# Nanobody design against a bacterial DUF1980 domain-containing protein

Target, a bacterial DUF1980 domain-containing protein: MIEIPREDYGIWYIDMQEHPERYKGKVVEFVAKVMKPKAFPSKVFYPGRMAMTCCADDTSFLGYVCRSAYAPKLNAGDWVKIRAKVRYANLSVYGGEGPVLEAENIEPAEPIEELVYFN

Starting nanobody (numbered sequentially, not by an antibody scheme): QVQLVESGGGLVQPGRSLRLSCAASGYTRFITYAAWYRQAPGKQRELVASIIGFGLTKYADSVKGRFTISRDNGKNTVYLQMNSLKPEDTAVYYCNVARDTYWGQGTQVTVSS

This is the structural model for those sequences.
């Protein structure tokens, strides 16, 4: 199991897509904020974190698609700790191949107030 | 096998525009990190612009408001729109995908009267 410290989320987010060989078929554990785009199926949600760069007012939500039978019980804005198996699939939301998280456990977590920061 | 091919460079007059393209052939994953760097003769390579995820961008101070990095959905192609070009923008421009892993050969941009 690969545990993702809160301060490493940004690096991990990039690493998941740059080095799929490190993650494919592995279990990751991380804390994230729940988003639930209206177009997503009921058993799919979008866990992630807000990020920014040092030299702009630009911000973006960095997440990956997550599947869970418990997704309908989650509310947008909830903070959760997710343990999920990593798969890769071609999804239209990605415009190509990317990570699909298959949740094994979801539990409440304390909000992380700081944004993910890229220098 | 991944290959990055830059195109769109050339010789232009000051104040004109160019659009650089970087096609990542053989790269089947969506591009999470991409950047444009440039190197002028006798100078070190410098970051011009980067994009993370689907829209988190960063620009060098010298190009803010003039240059725009973007990514095309469903195509593994990264763009740099360069407006209001200045002689100081003269350089070889390099595309980078996957943070220092894949680099193009570079495309020359020359801004001169």
């Amino acid at each position: 199991m690969i545990e993702i410290p809160r301060e490493d989320y940004g690096i991990w987010y990039i690493d998941m897509q740059e080095h799929p060989e490190r993650y494919k078929g592995k279990v990751v554990e991380f804390v994230a904020k729940v988003m639930k785009p209206k177009a997503f199926p009921s058993k799919v949600f979008y866990p992630g974190r807000m990020a920014m760069t040092c030299c702009a007012d630009d911000t973006s939500f960095l997440g990956y698609v997550c599947r869970s039978a418990y997704a309908p019980k989650l509310n947008a804005g909830d903070w959760v700790k997710i343990r999920a198996k990593v798969r890769y699939a071609n999804l239209s939301v990605y415009g190509g191949e990317g990570p699909v998280l298959e949740a094994e456990n979801i539990e409440p977590a304390e909000p992380i107030e700081e944004l993910v920061y890229f220098n | 096998q991944v290959q990055l091919v830059e195109s769109g460079g050339g010789l232009v007059q000051p104040g004109r525009s160019l659009r650089l393209s970087c096609a990542a052939s053989g790269y089947t994953r969506f591009i999470t990190y991409a950047a444009w760097y440039r190197q002028a003769p006798g100078k070190q390579r410098e970051l011009v612009a980067s994009i993370i995820g689907f829209g988190l961008t960063k620009y060098a101070d010298s190009v803010k408001g003039r240059f725009t990095i973007s990514r095309d959905n469903g195509k593994n192609t990264v763009y740099l729109q360069m407006n209001s070009l200045k002689p100081e923008d003269t350089a070889v421009y390099y595309c980078n995908v996957a943070r220092d892993t894949y680099w193009g050969q570079g495309t020359q941009v020359t801004v001169s009267s």

All structures and outcomes here are computed predictions, and none has been confirmed by experiment.

## 1. p.Ile52Ala

With p.Ile52Ala, the binder is predicted to bind far worse than the template, meaning the best design so far, initially the starting nanobody. Ile52, in CDR2, rests against target Ile14 and Phe118. Alanine is probably too short to reach this hydrophobic pair, and the variant cannot be placed reliably on the target. The template is unchanged.

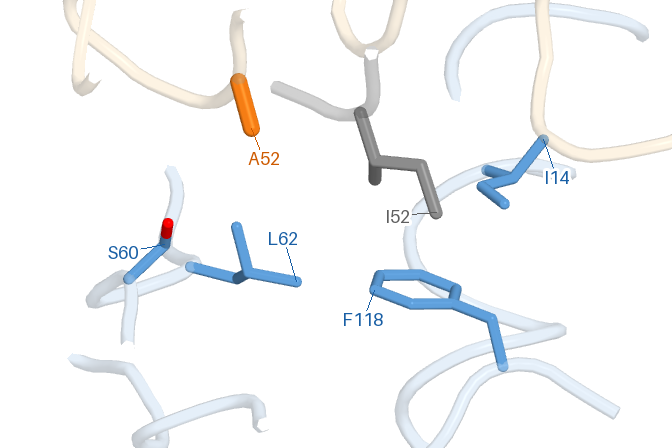
Binder p.Ile52Ala near target Ile14, Ser60, Leu62 and Phe118, with the old side chain gray, the new one orange and target residues blue. Only one of the repeated predictions is pictured each time, with dashes for its possible hydrogen bonds; the text goes by what most predictions agree on, which may be fewer bonds.

## 2. p.Phe30Trp/p.Thr32Ala/p.Ala98Lys

The binder receives p.Phe30Trp/p.Thr32Ala/p.Ala98Lys, and the predicted result is a steep decline. In the template's CDR1, Phe30 nestles among target Gln17, Tyr64, Tyr94 and Gly98, and Thr32 touches Ile14 and Gln17. CDR3's Ala98 meets target Glu18. Tryptophan may crowd its site, whatever lysine's charge offers Glu18, but no dependable complex emerges to test this. The mutations are dropped.

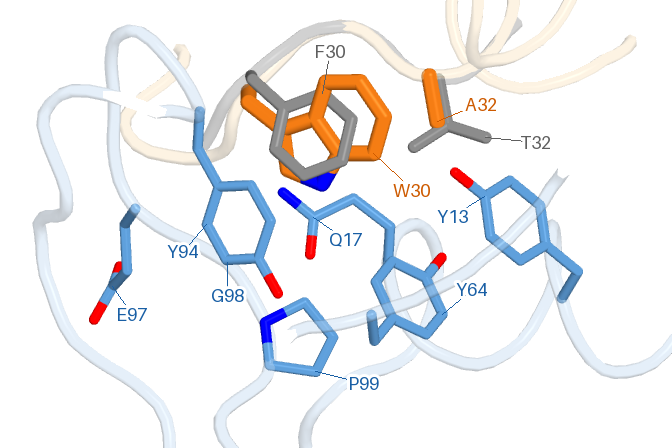
Binder p.Phe30Trp/p.Thr32Ala laid onto the template's pose, near target Tyr13, Gln17, Tyr64 and Tyr94.

## 3. p.Thr28Val/p.Arg29Leu/p.Tyr33Phe

For p.Thr28Val/p.Arg29Leu/p.Tyr33Phe, modelled binding deteriorates sharply. In the template, Thr28 makes a backbone hydrogen bond with target Glu97, Arg29 bonds to the backbone of Gln17 and leans on Pro20, and Tyr33 only grazes Ile14 and Glu18. Each mutation strips a polar group from CDR1, but their effects cannot be separated and the variant's position is uncertain. The template stays.

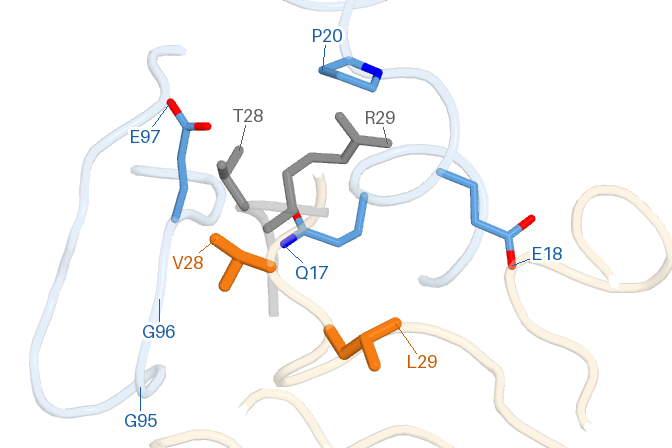
Binder p.Thr28Val/p.Arg29Leu overlaid on the template's pose, near target Gln17, Pro20 and Glu97.

## 4. p.Phe30Asn

The p.Phe30Asn variant's predicted affinity sinks far below the template's. Binder Phe30 packs among target Gln17, Tyr64, Tyr94 and Gly98 while its backbone bonds to Gln17 and Glu97. Asparagine could in principle keep the backbone bonds, so the lack of a convincing complex suggests that the aromatic ring itself matters. Phe30 is retained.

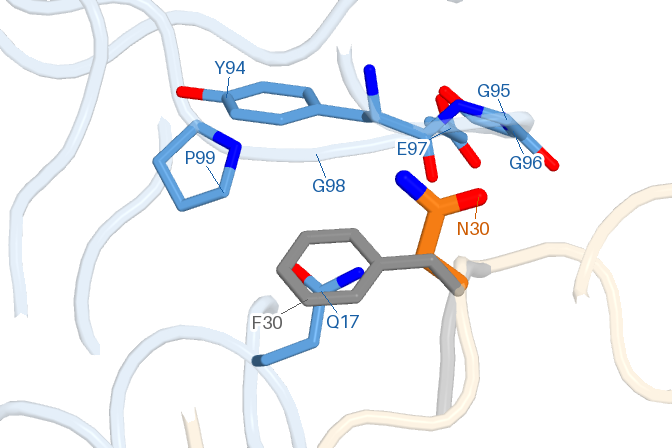
Binder p.Phe30Asn laid onto the template's pose, near target Gln17, Tyr94, Glu97 and Gly98.

## 5. p.Thr32Arg/p.Leu56Ile/p.Arg99Lys

Modelled with the target, p.Thr32Arg/p.Leu56Ile/p.Arg99Lys appears to be a much weaker binder. The template's Leu56, in CDR2, lies against target Ala51 to Thr53, Asp58 to Ser60, and Phe118. Its Arg99, in CDR3, forms a salt bridge with Glu18. Isoleucine branches differently, lysine reaches less far, and arginine adds bulk at position 32 beside the target's helix. Any of these could leave the variant without a settled pose, and none is kept.

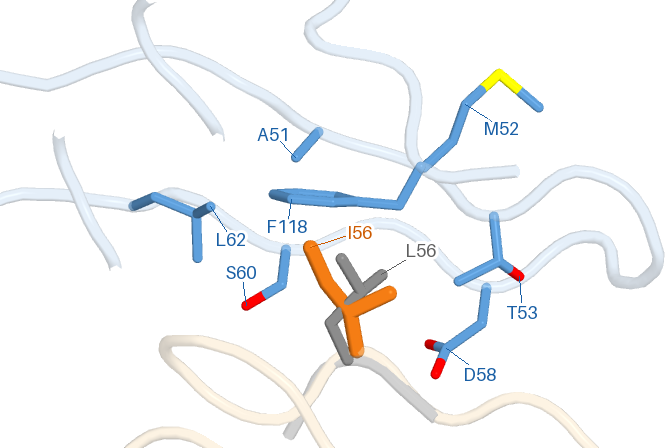
Binder p.Leu56Ile overlaid on the template's pose, near target Ala51, Thr53, Ser60 and Phe118.

## 6. p.Thr32Asn

The predicted interaction between the target and the p.Thr32Asn variant benefits. Thr32 simply rests on target Ile14 and Gln17. Asn32 packs against Tyr13 and Gln17 and hydrogen-bonds to the Tyr13 backbone and to Tyr64, so its longer reach plausibly seats CDR1 better. Elsewhere, binder Lys58 meets target Cys54, and framework Lys64 gains a salt bridge with target Asp57. This variant becomes the template.

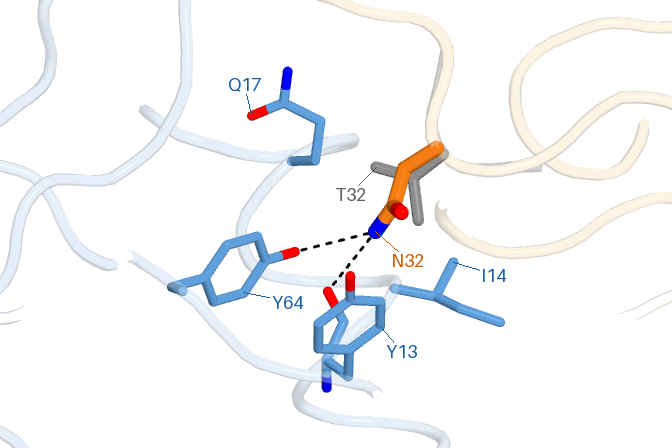
Binder p.Thr32Asn with target Tyr13, Ile14, Gln17 and Tyr64.

## 7. p.Arg29Leu/p.Phe30Trp/p.Tyr33Asn

If p.Arg29Leu/p.Phe30Trp/p.Tyr33Asn is introduced, the binder is expected to bind far worse. The variant gives up Arg29's hydrogen bond to target Gln17, enlarges the ring beside target Tyr94, and shrinks the peripheral Tyr33. It yields no trustworthy pose, and since it shares mutations with variants 2 and 3, no single cause stands out. The template stays.

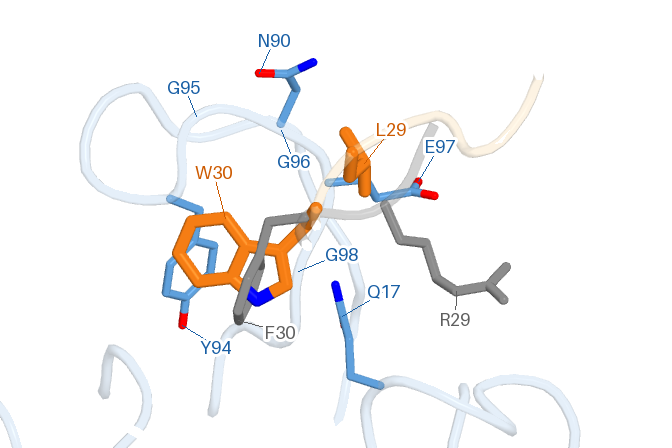
Binder p.Arg29Leu/p.Phe30Trp laid onto the template's pose, near target Gln17, Tyr94 and Glu97.

## 8. p.Thr28Asn/p.Gly55Leu/p.Leu56Phe

The mutations p.Thr28Asn/p.Gly55Leu/p.Leu56Phe bring a large decline in predicted binding. Binder Thr28 holds target Glu97 through its backbone, which asparagine could also do. In CDR2, Gly55 just brushes target Asp58 and Ser60, while Leu56 is closely surrounded. Enlarging both neighbors may overcrowd the loop, although the complex is too uncertain to show this. All are discarded.

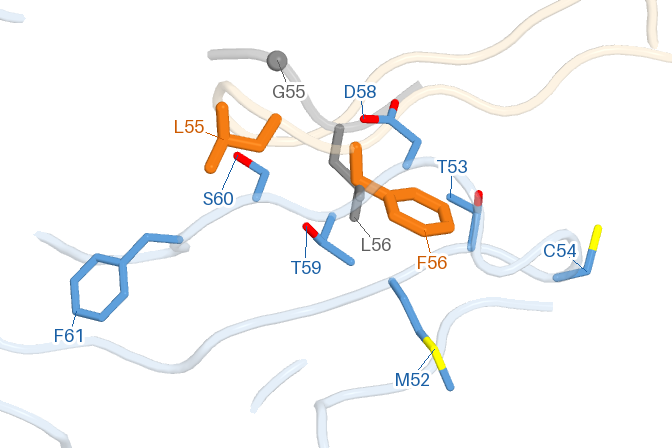
Binder p.Gly55Leu/p.Leu56Phe overlaid on the template's pose, near target Thr53, Asp58, Thr59 and Ser60.

## 9. p.Thr28Val/p.Phe54Asn/p.Leu56Ala

With p.Thr28Val/p.Phe54Asn/p.Leu56Ala, computed binding falls well short of the template's. Alongside the change next to target Glu97, the binder loses the Phe54 ring that touches Tyr94 and most of the Leu56 side chain that covers Ala51, Thr53 and Phe118. Lost hydrophobic packing in CDR2 is a plausible reason why no clear binding position is found. The template is unchanged.

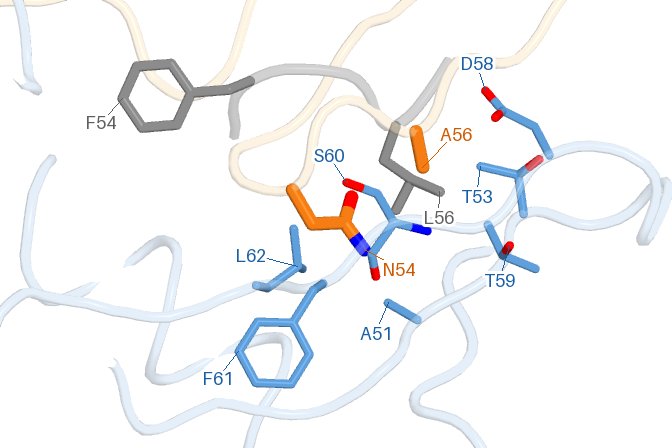
Binder p.Phe54Asn/p.Leu56Ala laid onto the template's pose, near target Ala51, Thr53, Ser60 and Leu62.

## 10. p.Arg29Leu

The p.Arg29Leu variant's predicted affinity drops far below the template's. Binder Arg29 lies along target Gln17 and Pro20 and donates a hydrogen bond to the Gln17 backbone. Leucine's side chain cannot make that bond, and the variant is not docked with any certainty. The bond may matter in this particular template, which keeps Arg29.

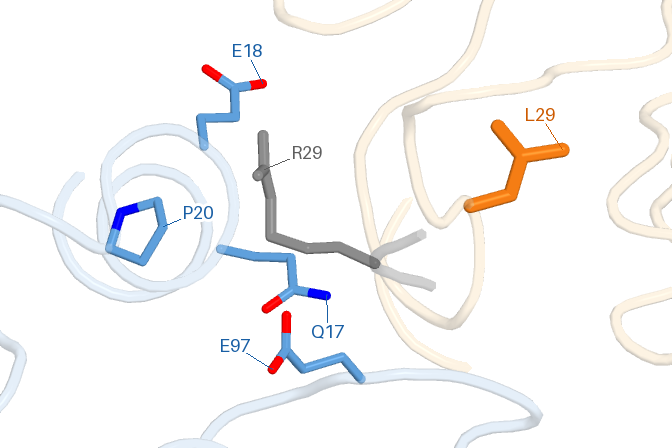
Binder p.Arg29Leu overlaid on the template's pose, near target Gln17, Glu18, Pro20 and Glu97.

## 11. p.Phe30Val/p.Asn32Phe/p.Thr57Lys

In the modelled complex, p.Phe30Val/p.Asn32Phe/p.Thr57Lys looks like a much weaker binder. It removes the Phe30 ring and Asn32's side-chain bonds to target Tyr13 and Tyr64. It also replaces Thr57, which hydrogen-bonds to Asp58 and, through its backbone, to Thr53. With both CDR1 and CDR2 disturbed and no reliable pose, the loss cannot be assigned to one mutation. None carries forward.

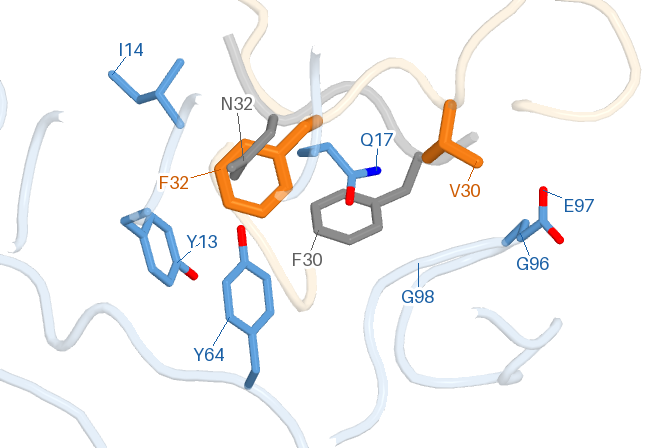
Binder p.Phe30Val/p.Asn32Phe near target Tyr13, Ile14, Gln17 and Tyr64.

## 12. p.Asn32Thr/p.Leu56Asn/p.Arg99Tyr

The predicted interaction with p.Asn32Thr/p.Leu56Asn/p.Arg99Tyr suffers badly. Threonine at binder position 32 undoes the earlier gain, but the starting design docks with it, so this variant's unresolved pose probably involves the other mutations. Asn56 puts a polar amide where leucine meets target Ala51 and Phe118, and Tyr99 cannot form arginine's salt bridge with Glu18. The template stays.

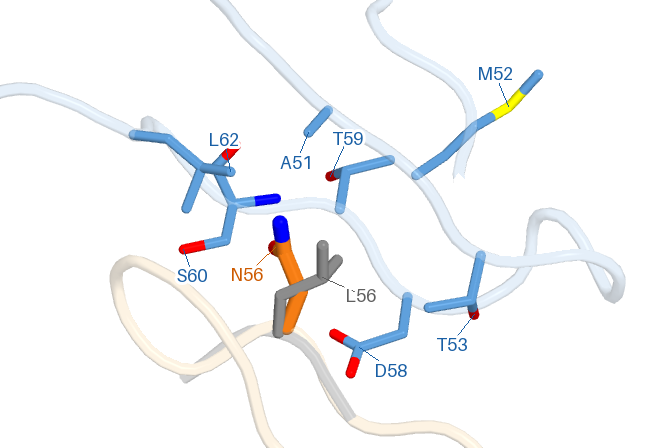
Binder p.Leu56Asn laid onto the template's pose, near target Ala51, Met52, Thr53 and Leu62.

## 13. p.Arg99His

If p.Arg99His is made, the binder is predicted to bind far worse. Binder Arg99 packs against target Ile14 and Glu18 and pairs with the Glu18 charge. Histidine is shorter and mostly neutral, and no credible complex results. This template may depend on the salt bridge, and Arg99 is retained.

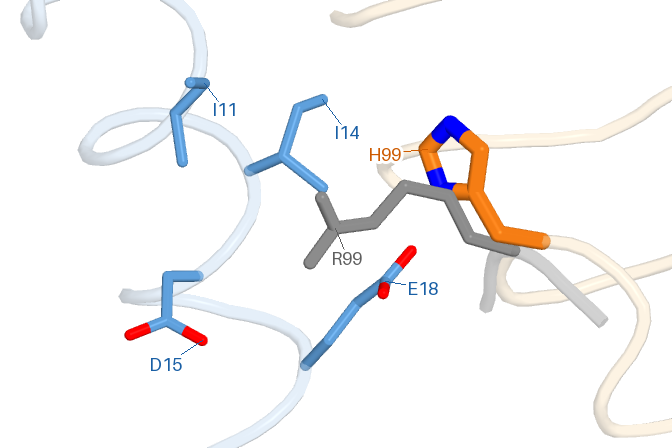
Binder p.Arg99His near target Ile11, Ile14, Asp15 and Glu18.

## 14. p.Arg29Leu/p.Asn32Leu/p.Gly55His

The binder receives p.Arg29Leu/p.Asn32Leu/p.Gly55His, and the predicted outcome is an improvement. Leu29 lacks arginine's hydrogen bond but packs against target Gln17, Pro20 and Glu97. Leu32 trades asparagine's bonds for packing across Tyr13, Ile14 and Gln17, a helix face that plausibly suits a nonpolar side chain. His55 makes no consistent contact.

Elsewhere, binder Thr28 gains a hydrogen bond to target Glu97, Phe30 reaches Gly96, and Leu56 reaches Leu62. Binder Phe54 leaves target Tyr94, Leu56 leaves Asp58, and Thr57 loses its backbone bond to Asp58. Because p.Arg29Leu alone is strongly unfavorable in the same template, its effect appears to depend on the accompanying mutations. The whole set enters the new template.

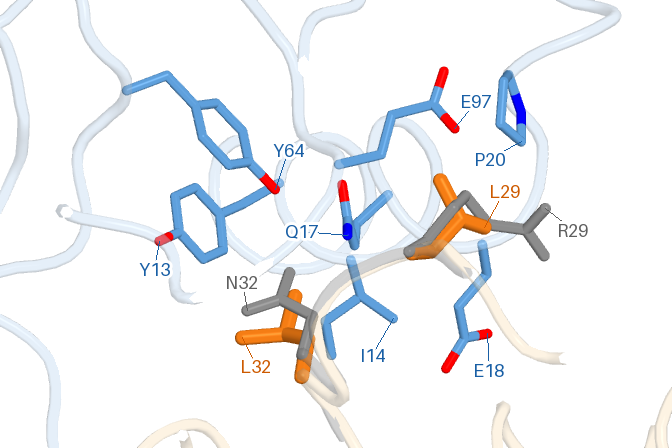
Binder p.Arg29Leu/p.Asn32Leu with target Tyr13, Ile14, Gln17, Pro20 and Glu97.

## 15. p.Leu29Thr/p.Phe30Trp/p.Leu32Pro

Under p.Leu29Thr/p.Phe30Trp/p.Leu32Pro, modelled binding deteriorates greatly. Threonine offers less surface to target Pro20 and Glu97, tryptophan needs more room beside Tyr94, and proline constrains the binder's backbone where Leu32 lies on Tyr13 and Ile14. Together they may distort CDR1, though the pose is too doubtful to say. The template is unchanged.

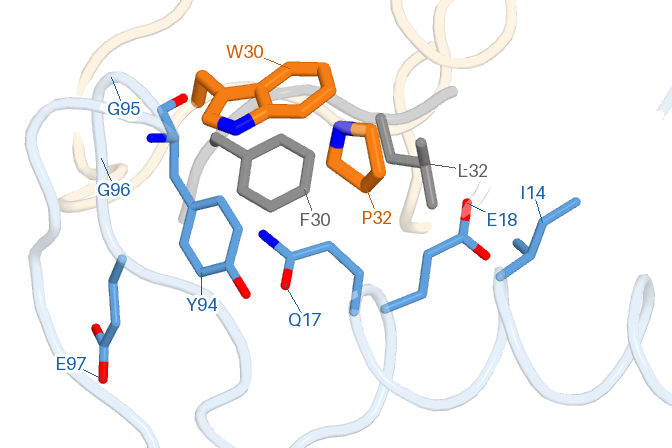
Binder p.Phe30Trp/p.Leu32Pro overlaid on the template's pose, near target Ile14, Gln17, Tyr94 and Glu97.

## 16. p.Leu29Met/p.Lys58Arg/p.Arg99His

The p.Leu29Met/p.Lys58Arg/p.Arg99His variant's predicted affinity rises above the template's. The longer, flexible Met29 keeps leucine's contacts and extends to target Tyr88. Arg58, like lysine, touches target Asn119 and bonds to its backbone. In this template Arg99 only packs against Ile14 and Glu18, whereas His99 also hydrogen-bonds to Glu18 through both backbone and side chain.

With no salt bridge left to lose, histidine may be easier to accept here than in variant 13. The gain cannot be credited to any one mutation, and the variant becomes the template.

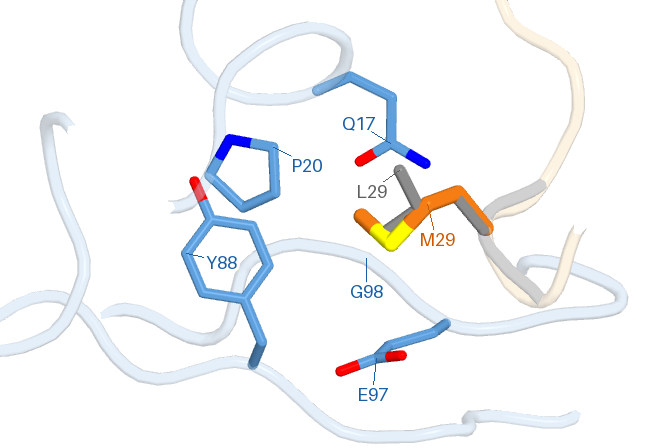
Binder p.Leu29Met with target Gln17, Pro20, Tyr88, Glu97 and Gly98.

## 17. p.Phe30Tyr/p.Ile52Ser/p.Arg58Gln

The p.Phe30Tyr/p.Ile52Ser/p.Arg58Gln variant is modelled as a far weaker binder. Tyrosine adds a hydroxyl to the ring enclosed by target Tyr64, Tyr94 and Gly96. Serine removes Ile52's hydrophobic contact with Phe118, and glutamine shortens the side chain that reaches Asn119. As with alanine at position 52, no firm pose is found, but here the cause is not isolated. The template stays.

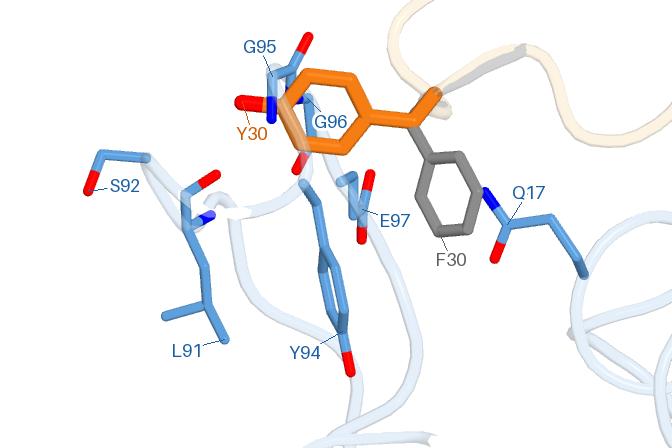
Binder p.Phe30Tyr laid onto the template's pose, near target Gln17, Tyr94, Gly96 and Glu97.

## 18. p.Ile52Phe

The predicted interaction between the target and the p.Ile52Phe variant suffers. Ile52 touches target Phe118, and Phe52 additionally reaches Ile14 and Leu62. Binder His55 gains contact with Ser60 and a bond to the Thr59 backbone, and binder Asn73 meets Gly95. However, binder Leu56 loses target Met52, Leu62 and Phe118. The larger ring seems to displace Leu56, costing more than the new contacts provide. Ile52 is retained.

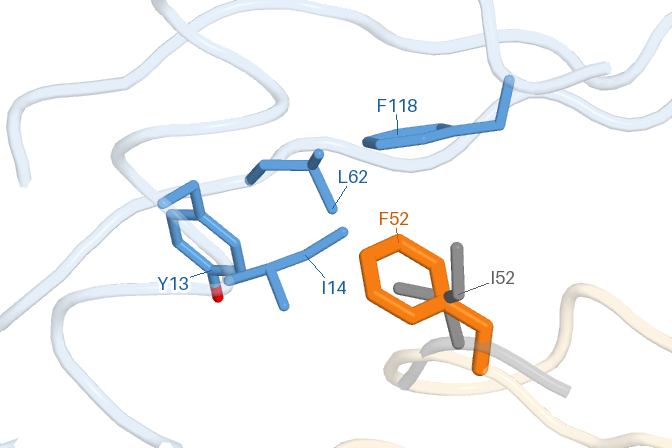
Binder p.Ile52Phe with target Tyr13, Ile14, Leu62 and Phe118.

## 19. p.Phe30Tyr/p.Leu56Asp/p.Thr57Val

With p.Phe30Tyr/p.Leu56Asp/p.Thr57Val, the binder is expected to bind far worse. Besides the added hydroxyl at position 30, aspartate brings a charge to where Leu56 meets target Ala51, Leu62 and Phe118, which is likely to be costly. Valine could preserve Thr57's backbone bond to Thr53, but the complex is too poorly defined to tell. The template is unchanged.

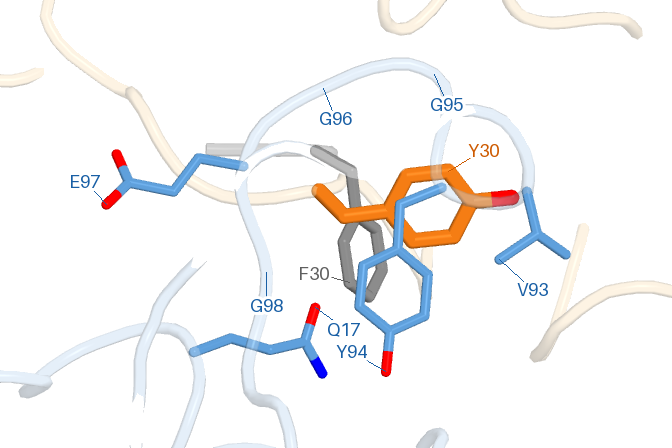
Binder p.Phe30Tyr near target Gln17, Val93, Tyr94, Gly96 and Glu97.

## The final design

The best design overall is variant 16, which differs from the start by p.Arg29Met/p.Thr32Leu/p.Gly55His/p.Lys58Arg/p.Arg99His. It is predicted to bind far better than the starting nanobody, and its interface is modelled with confidence.

Final sequence: QVQLVESGGGLVQPGRSLRLSCAASGYTMFILYAAWYRQAPGKQRELVASIIGFHLTRYADSVKGRFTISRDNGKNTVYLQMNSLKPEDTAVYYCNVAHDTYWGQGTQVTVSS

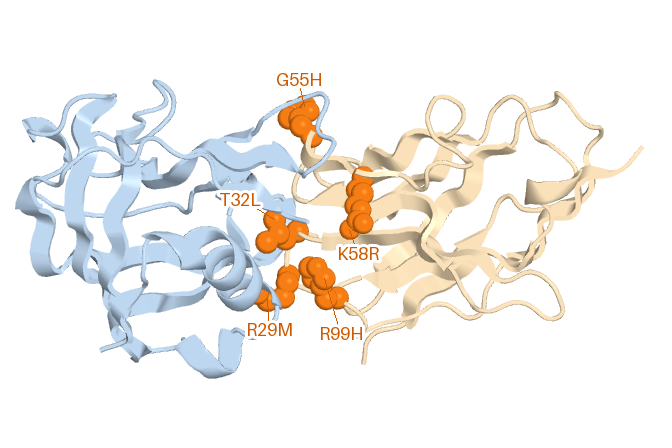
The whole final complex, with the target pale blue, the binder pale orange and side chains that differ from the start as orange spheres.

## What this target wants from a binder

The predictions favor a CDR1 packed between the target's Tyr13 to Pro20 helical stretch and its Tyr94 to Gly98 segment. Binder Phe30 is central, and every variant replacing it fares far worse, although only asparagine is tested alone. Position 32 does well with a medium-sized side chain that reaches target Tyr13, either asparagine or, in combination, leucine. Met29 extends the packing to target Tyr88, and Thr28 hydrogen-bonds to Glu97.

In CDR2, the predictions favor aliphatic side chains of the right size against target Phe118. Isoleucine at binder position 52 beats both alanine and phenylalanine. Leu56 has the broadest contact, and no variant replacing it improves, though each carries other mutations. Thr57's backbone bond to target Thr53 and a long, basic residue at position 58 reaching Asn119 complete this side. In CDR3, position 99 suits a hydrogen-bond donor facing target Glu18, with Ala98 packed alongside.

The predictions discourage small or polar replacements at binder positions 30, 52 and 56, and bulk that displaces Leu56. They also caution against judging a mutation outside its context, since p.Arg29Leu and p.Arg99His each sharply lower predicted binding alone, yet each appears in an improved combination.